Target, a ribbon-helix-helix CopG domain-containing protein: MAKQKFGAEIIQRVIEKNQTKKREIAQLTLKIDAKLDIALTKLSSALNISKNRLIEDILMESGILQEVEENYYE

Starting minibinder, 76 residues: MSPATRKRLRETKALFREAISTAREAKRYEVADVLAEMEEGITERNLYFMYLLMRVTVRILRPQLAAYKRAMGLPQ

Predicted complex (target, then binder):
């Protein structure tokens, strides 16, 4: 029952923002586990990229945009 | 552990090893240490996230190594 809810919350927030902002960068607020935030901060700093860029790259790597487009109203 | 989970774990560990090796080859030892610490934290619950994270990490590190080799006059 203690299922992972992290990914679903992020996906829902991204979808809602994209529906209202077609031509601009959307801003979203994340509530994530503190240990995850520490890891993301450490890795983004080590890689010399922003944490936002790292998170966005992870989401894009998941294929979420392609999955929604391919399975949406065809 | 399901067969699919075991496969993903093998793939994820292979990505960690590639990222760590790439970082070490580029003399980015602090990066390699962060990655090694993260690998110790793999669980079944976070496995897919770690998999995606490492795919991204390798993609970032590969050009950094290539740039390092060019700067040092090393073969690609």
């Amino acid at each position: 029952m203690a299922k992972q809810k992290f990914g679903a919350e992020i996906i829902q927030r991204v979808i809602e923002k994209n529906q209202t902002k077609k031509r601009e960068i959307a801003q979203l607020t994340l509530k994530i586990d503190a240990k995850l935030d520490i890891a993301l901060t450490k890795l983004s700093s080590a890689l010399n990229i922003s944490k936002n860029r790292l998170i966005e790259d992870i989401l894009m790597e998941s294929g979420i945009l392609q999955e929604v487009e391919e399975n949406y109203y065809e | 552990m399901s067969p699919a989970t075991r496969k993903r774990l093998r793939e994820t560990k292979a990505l960690f090893r590639e990222a760590i090796s790439t970082a070490r080859e580029a003399k980015r030892y602090e990066v390699a240490d962060v990655l090694a610490e993260m690998e110790e934290g793999i669980t079944e619950r976070n496995l897919y996230f770690m998999y995606l994270l490492m795919r991204v990490t390798v993609r970032i590190l590969r050009p950094q190594l290539a740039a390092y080799k060019r700067a040092m006059g090393l073969p690609q």

The site was largely helical, with a hydrophobic patch (target Leu36, Leu43, Ala46, Leu47, Leu54 and Ile58) flanked by charges (target Lys42, Asp57 and Glu61). The binder covered it with helices 2 and 3 and a loop. Every structure and binding outcome here was computed, and none came from experiment.

Each mutant was compared with the template, the best design so far. Residues belong to the binder unless marked as the target's.

## Mutant 1

On helix 3, tyrosine 48 went to glutamine and arginine 55 to glycine. Tyr48 had grazed target Ser62, and Arg55 had formed a salt bridge with target Glu61. The predicted binding call was a loss. No reliable pose emerged, but glycine probably cost both the charge pair and helix stability.

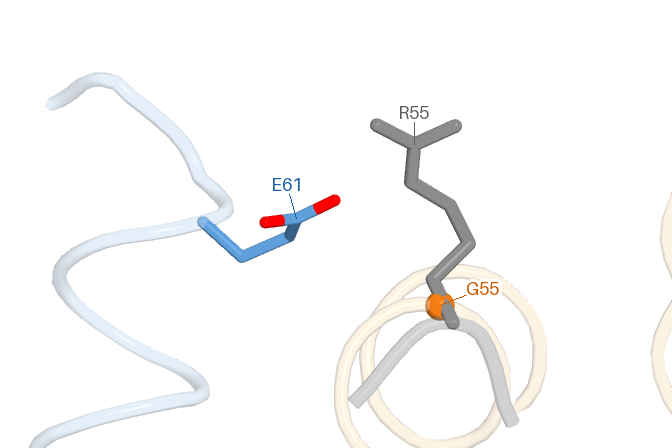
Arginine 55 to glycine by target Glu61, with the old side chain gray, the new orange and target residues blue. Only one of the repeated predictions is pictured each time, with dashes for its possible hydrogen bonds; the text counts only contacts that most of the models share.

## Mutant 2

The mutations were glutamate 37 to glutamine, leucine 52 to tryptophan and valine 56 to isoleucine. Glu37 on helix 2 had paired with target Lys42, while the others lay against target Ile58 and Glu61. Together they pushed predicted binding downward. The pose was uncertain; a lost charge or crowding along helix 3 may have contributed.

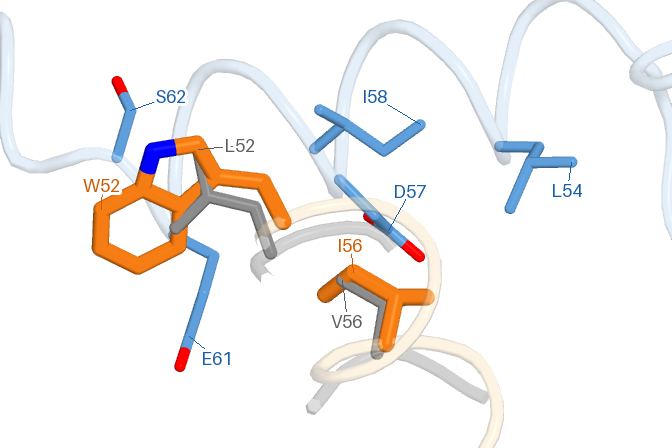
Valine 56 to isoleucine and leucine 52 to tryptophan near target Ile58 and Glu61.

## Mutant 3

Arginine 28 changed to proline, valine 31 to alanine and leucine 53 to proline. Loop residue Arg28 had hydrogen-bonded to the backbone of target Ala46, Val31 had touched that alanine, and Leu53 had met target Leu43, Leu54 and Ile58. The target was predicted to be held more weakly, with no dependable pose. Proline plausibly disrupted helix 3.

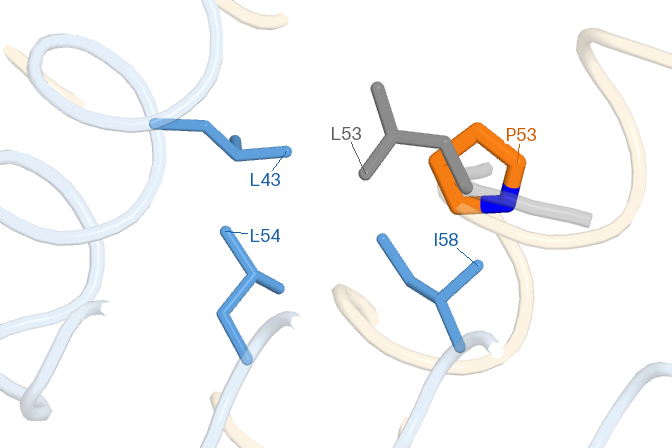
Leucine 53 to proline among target Leu43, Leu54 and Ile58.

## Mutant 4

Glutamate 37 to tyrosine replaced the partner of target Lys42, and threonine 57 to tryptophan replaced a contact with target Leu47. In their presence, modelled binding appeared diminished. Placement was unresolved, though the missing charge and bulky indole were both suspects.

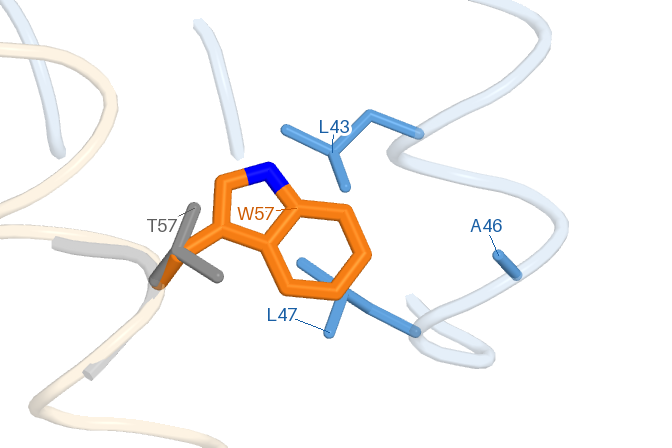
Threonine 57 to tryptophan, overlaid on the template's pose near target Leu43 and Leu47.

## Mutant 5

Valine 31 went to serine, valine 56 to methionine and glutamine 64 to histidine. They had respectively contacted target Ala46, target Asp57, Ile58 and Glu61, and the backbone of target Leu47. Predicted binding deteriorated versus the template. Without a trustworthy pose, disturbed packing or hydrogen bonding remained a guess.

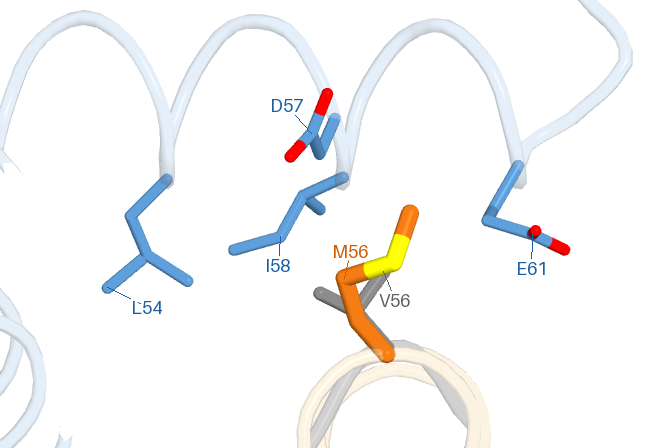
Valine 56 to methionine beside target Asp57, Ile58 and Glu61.

## Mutant 6

This mutant combined arginine 45 to histidine, leucine 53 to tryptophan and leucine 61 to tryptophan. Arg45 had lacked a lasting contact, Leu53 had sat on the hydrophobic patch, and Leu61 had met target Leu47. The computed verdict was a large loss. No pose was convincing, perhaps because the indoles overfilled leucine-sized spaces.

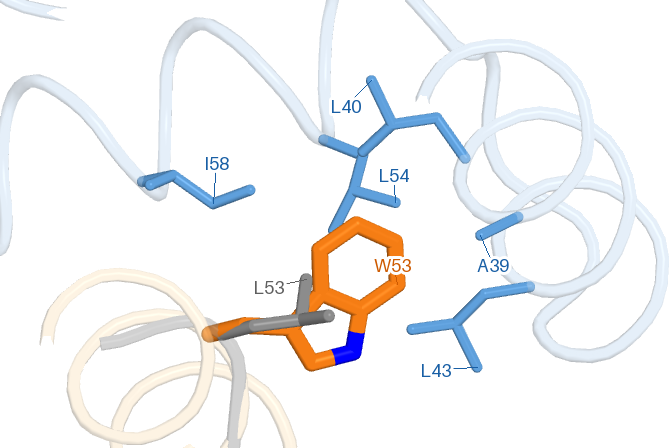
Leucine 53 to tryptophan, overlaid on the template's pose among target Leu43, Leu54 and Ile58.

## Mutant 7

On helix 2, glutamate 30 changed to arginine and valine 31 to alanine. Only Val31 had made a steady contact, with target Ala46. The predicted call was a gain, and this became the template.

Ala31 kept that contact, while Arg30 found no stable partner. Ile60 gained target Ile49, and Leu53 lost target Leu54. The smaller alanine may have let the helices settle differently, but its effect was not isolated.

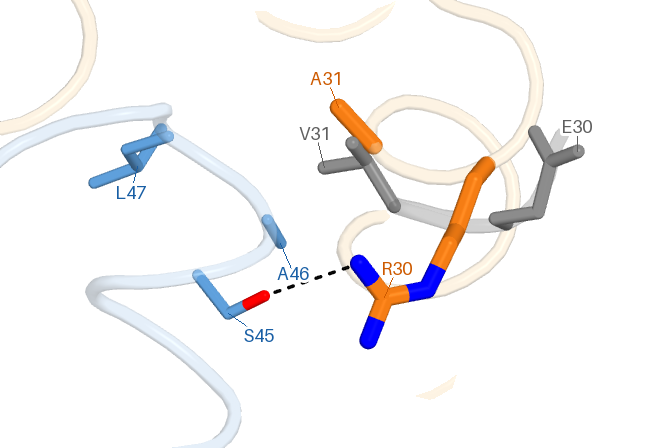
Valine 31 to alanine and glutamate 30 to arginine near target Ser45 and Ala46.

## Mutant 8

Valine 34 went to alanine, leucine 53 to valine and valine 56 to leucine. Val34 had rested on target Lys42 and Ala46, Leu53 on target Leu43 and Ile58, and Val56 on target Asp57 and Glu61. The set pushed computed binding downward and left the pose unclear. Shortening two side chains may have hollowed the interface.

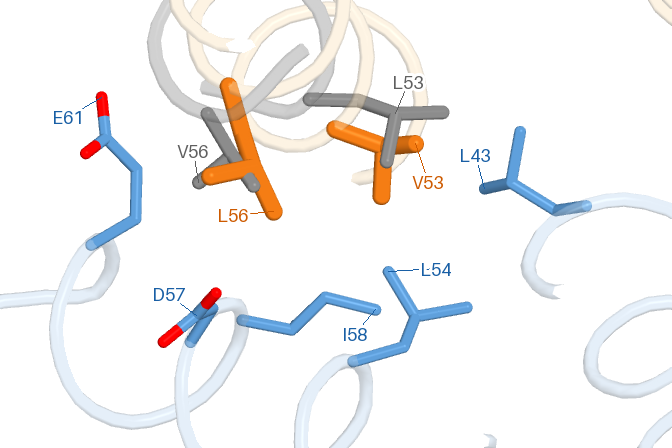
Valine 56 to leucine and leucine 53 to valine facing target Leu43, Ile58 and Glu61.

## Mutant 9

Arginine 28 to glutamine accompanied isoleucine 60 to tryptophan. Arg28 had bonded to the backbone of target Ala46, and Ile60 had covered target Leu47 and Ile49. The target was expected to be held far more weakly. No firm pose resulted; the indole may have fitted poorly on helix 3.

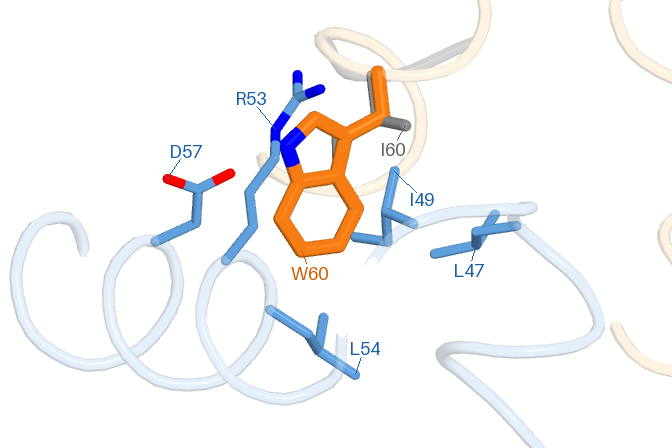
Isoleucine 60 to tryptophan, overlaid on the template's pose near target Leu47 and Ile49.

## Mutant 10

The mutations were arginine 28 to leucine, methionine 38 to phenylalanine and isoleucine 60 to tyrosine. The old residues had respectively touched target Ala46, target Leu43, and target Leu47 and Ile49. Predicted binding appeared essentially unaffected, so the template stayed.

Leu28 lost the backbone bond, and Phe38 added target Ala39. Tyr60 left target Leu47 but hydrogen-bonded to target Arg53 and Asp57. Gains and losses possibly cancelled.

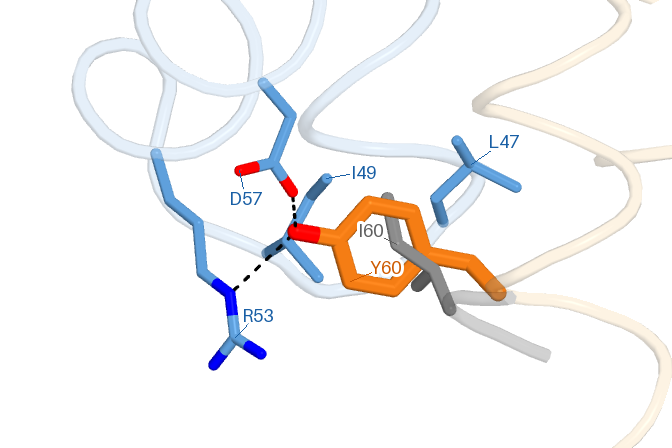
Isoleucine 60 to tyrosine with target Ile49, Arg53 and Asp57.

## Mutant 11

Alanine 36 changed to glutamate, glutamate 40 to glycine and glutamine 64 to arginine. Only Gln64 had a regular partner, the backbone of target Leu47. Predicted binding improved over the template, and all three were kept.

Arg64 retained that bond, while Glu36 and Gly40 made no steady contact. Val34 gained target Leu43 and Leu53 regained target Leu54, but Arg28 lost its bond and Ile60 its packing. These exchanges did not clearly explain the gain.

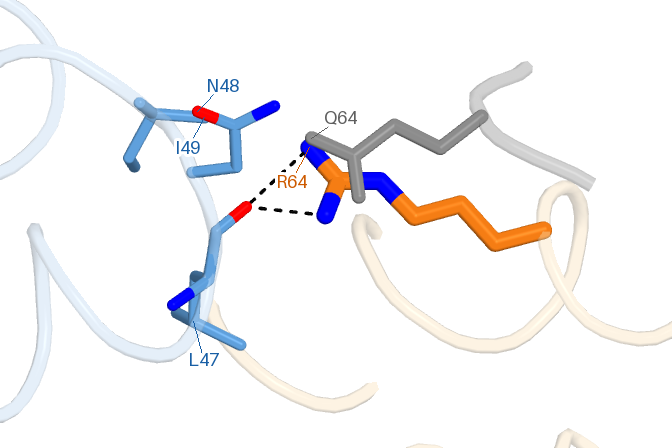
Glutamine 64 to arginine by target Leu47, Asn48 and Ile49.

## Mutant 12

Arginine 28 to methionine and glycine 41 to leucine altered two residues then without steady target contacts. The computed verdict was a gain, and both were carried forward.

Met28 brushed target Ala46 and Leu47, Leu41 brushed target Lys35 and Ala39, and Met38 settled against target Ala39. Wider nonpolar coverage or a firmer helix 2 may have helped.

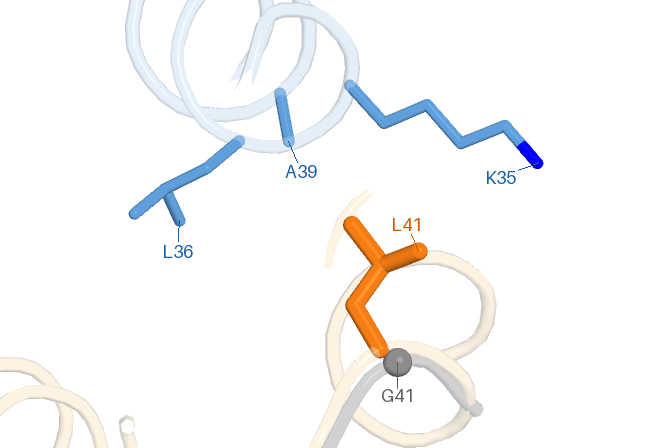
Glycine 41 to leucine near target Lys35 and Ala39, with the old binder overlaid on the new pose.

## Mutant 13

Arginine 30 went to glutamine, leucine 35 to tyrosine and arginine 59 to asparagine. By now Arg30 had bonded to the backbone of target Ser45, Leu35 lay on target Leu43, and Arg59 paired with target Glu61. The predicted call was a large loss, without a credible pose. Lost polar anchors and crowding were plausible causes.

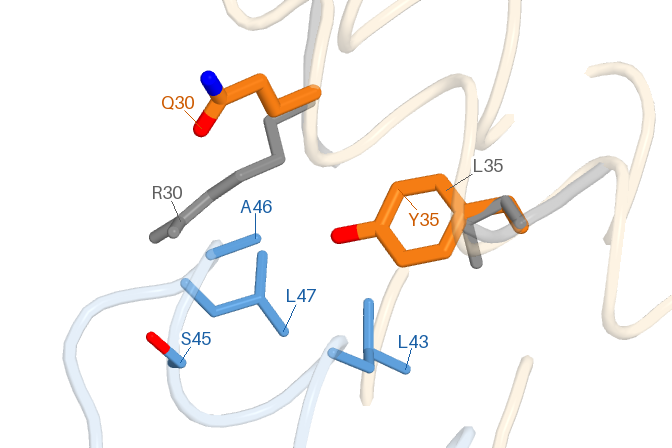
Leucine 35 to tyrosine and arginine 30 to glutamine, overlaid on the template's pose near target Leu43 and Ser45.

## Mutant 14

Methionine 28 to tyrosine came with isoleucine 60 to tyrosine. Met28 had lightly touched target Ala46 and Leu47, and Ile60 target Leu47 and Ile49. The pair moved predicted binding essentially nowhere and was not kept.

Tyr28 skimmed target Ala46, while Tyr60 lay against target Ile49 and Leu54 and hydrogen-bonded to target Asp57. The cost of burying polar groups may have offset these contacts.

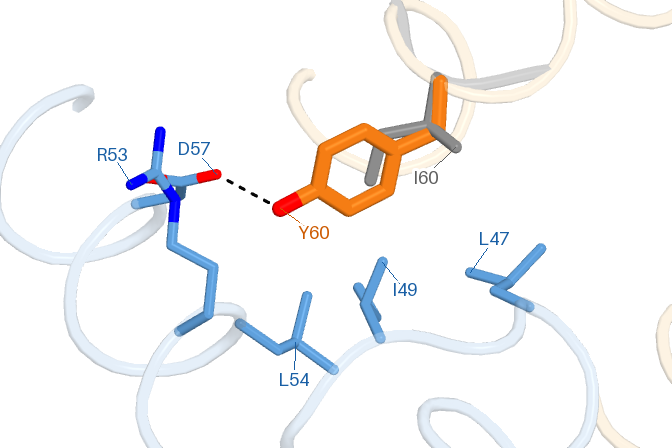
Isoleucine 60 to tyrosine with target Ile49, Leu54 and Asp57.

## Mutant 15

Tyrosine 29 changed to histidine, methionine 54 to valine and proline 63 to glycine. None had consistently touched the target. With them, the target was predicted to be held more tightly, and this became the template.

The new residues also lacked steady contacts, but Met28 packed against target Leu47 and Arg30 against target Ser45, while Leu53 lost target Leu54. The benefit was probably indirect, perhaps from removing a proline in helix 3.

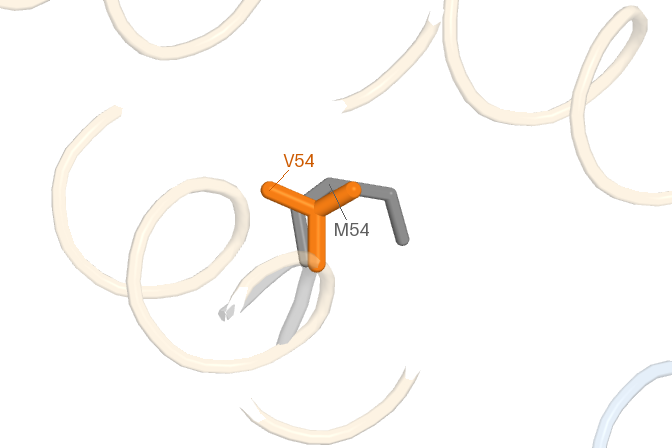
Methionine 54 to valine, with no target residue near enough to draw.

## Mutant 16

The mutations were leucine 41 to phenylalanine, leucine 53 to valine and leucine 61 to valine. Leu41 had grazed target Lys35 and Ala39, Leu53 had spanned target Leu43 and Ile58, and Leu61 had met target Leu47. Modelled binding appeared diminished.

Phe41 found no partner, Val53 kept only target Ile58, and Val61 scarcely reached target Leu47. Contacts elsewhere shifted both ways, but the valines seemed too short.

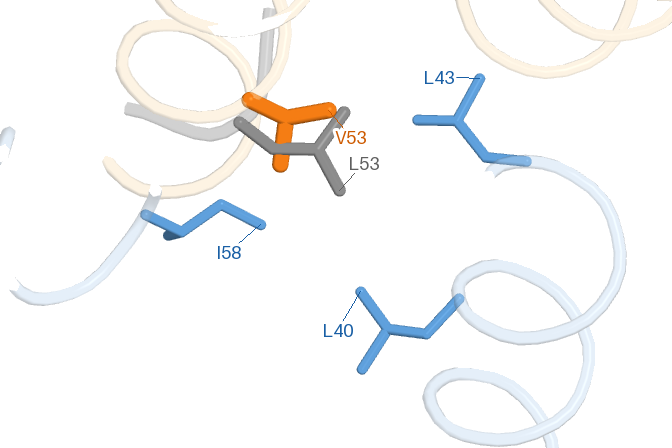
Leucine 53 to valine with target Leu40, Leu43 and Ile58.

## Mutant 17

Alanine 31 went to methionine and leucine 41 to aspartate. Ala31 had skimmed target Ala46 and Leu47, and Leu41 target Lys35 and Ala39. Predicted binding deteriorated sharply versus the template.

Met31 pressed against target Leu43, Ala46 and Leu47, while Asp41 had no stable partner. Met28 lost target Leu47, and Arg30 its hydrogen bonds to target Ser45, suggesting that Met31 displaced its neighbours.

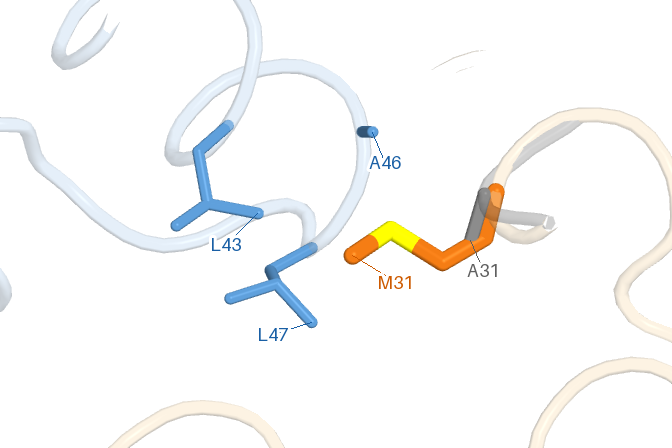
Alanine 31 to methionine near target Leu43, Ala46 and Leu47, with the old binder overlaid on the new pose.

## Mutant 18

Leucine 52 changed to valine, isoleucine 60 to leucine and arginine 64 to lysine. Leu52 had touched target Glu61 and Ser62, and the others target Leu47. The computed verdict was a loss. Those contacts all survived and Val52 added target Ile58, so the contacts did not explain it.

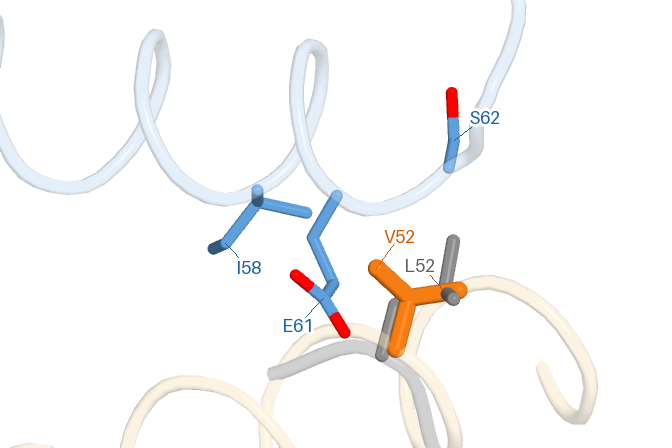
Leucine 52 to valine beside target Ile58, Glu61 and Ser62.

## Mutant 19

Methionine 28 went to valine, alanine 31 to phenylalanine and arginine 55 to asparagine. Met28 had rested on target Leu47, Ala31 had brushed target Ala46 and Leu47, and Arg55 had paired with target Glu61. The predicted call was a large loss. No pose was secure; crowding at position 31 and a missing salt bridge were likely contributors.

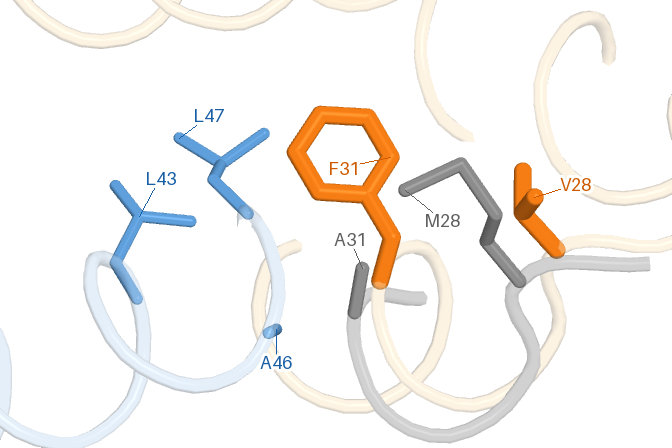
Alanine 31 to phenylalanine and methionine 28 to valine near target Ala46 and Leu47.

## What the predictions favored

Mutant 15 was the best design, with far better predicted binding than the start. It also carried the mutations of mutants 7, 11 and 12.

Final sequence: MSPATRKRLRETKALFREAISTAREAKMHRAADVLEEMEGLITERNLYFMYLLVRVTVRILRGRLAAYKRAMGLPQ

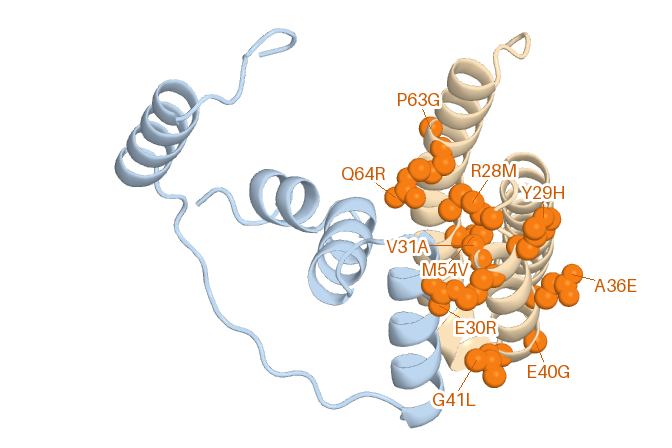
The final complex, with the target pale blue, the binder pale orange and side chains that differ from the start as orange spheres.

The predictions favored a closely fitted nonpolar core. Val34, Leu35, Met38 and Leu53 covered target Leu43; Phe49, Leu53 and Val56 met target Ile58; and Met28, Ile60 and Leu61 surrounded target Leu47. Around that core, they favored an acid at 37 for target Lys42, arginines at 55 and 59 for target Glu61, and hydrogen-bond donors at 30 and 64, both arginine here, for target Ser45 and the backbone of target Leu47.

Because mutations came in groups, individual preferences remained inferences. The predictions favored keeping alanine at 31 and leucine at 52, 53 and 61. They argued against bulk at 31, tryptophan in the interface, shortened core side chains, proline at 53 and removal of the salt bridges. Mutants with tyrosine at 60 gained hydrogen bonds without improving predicted binding.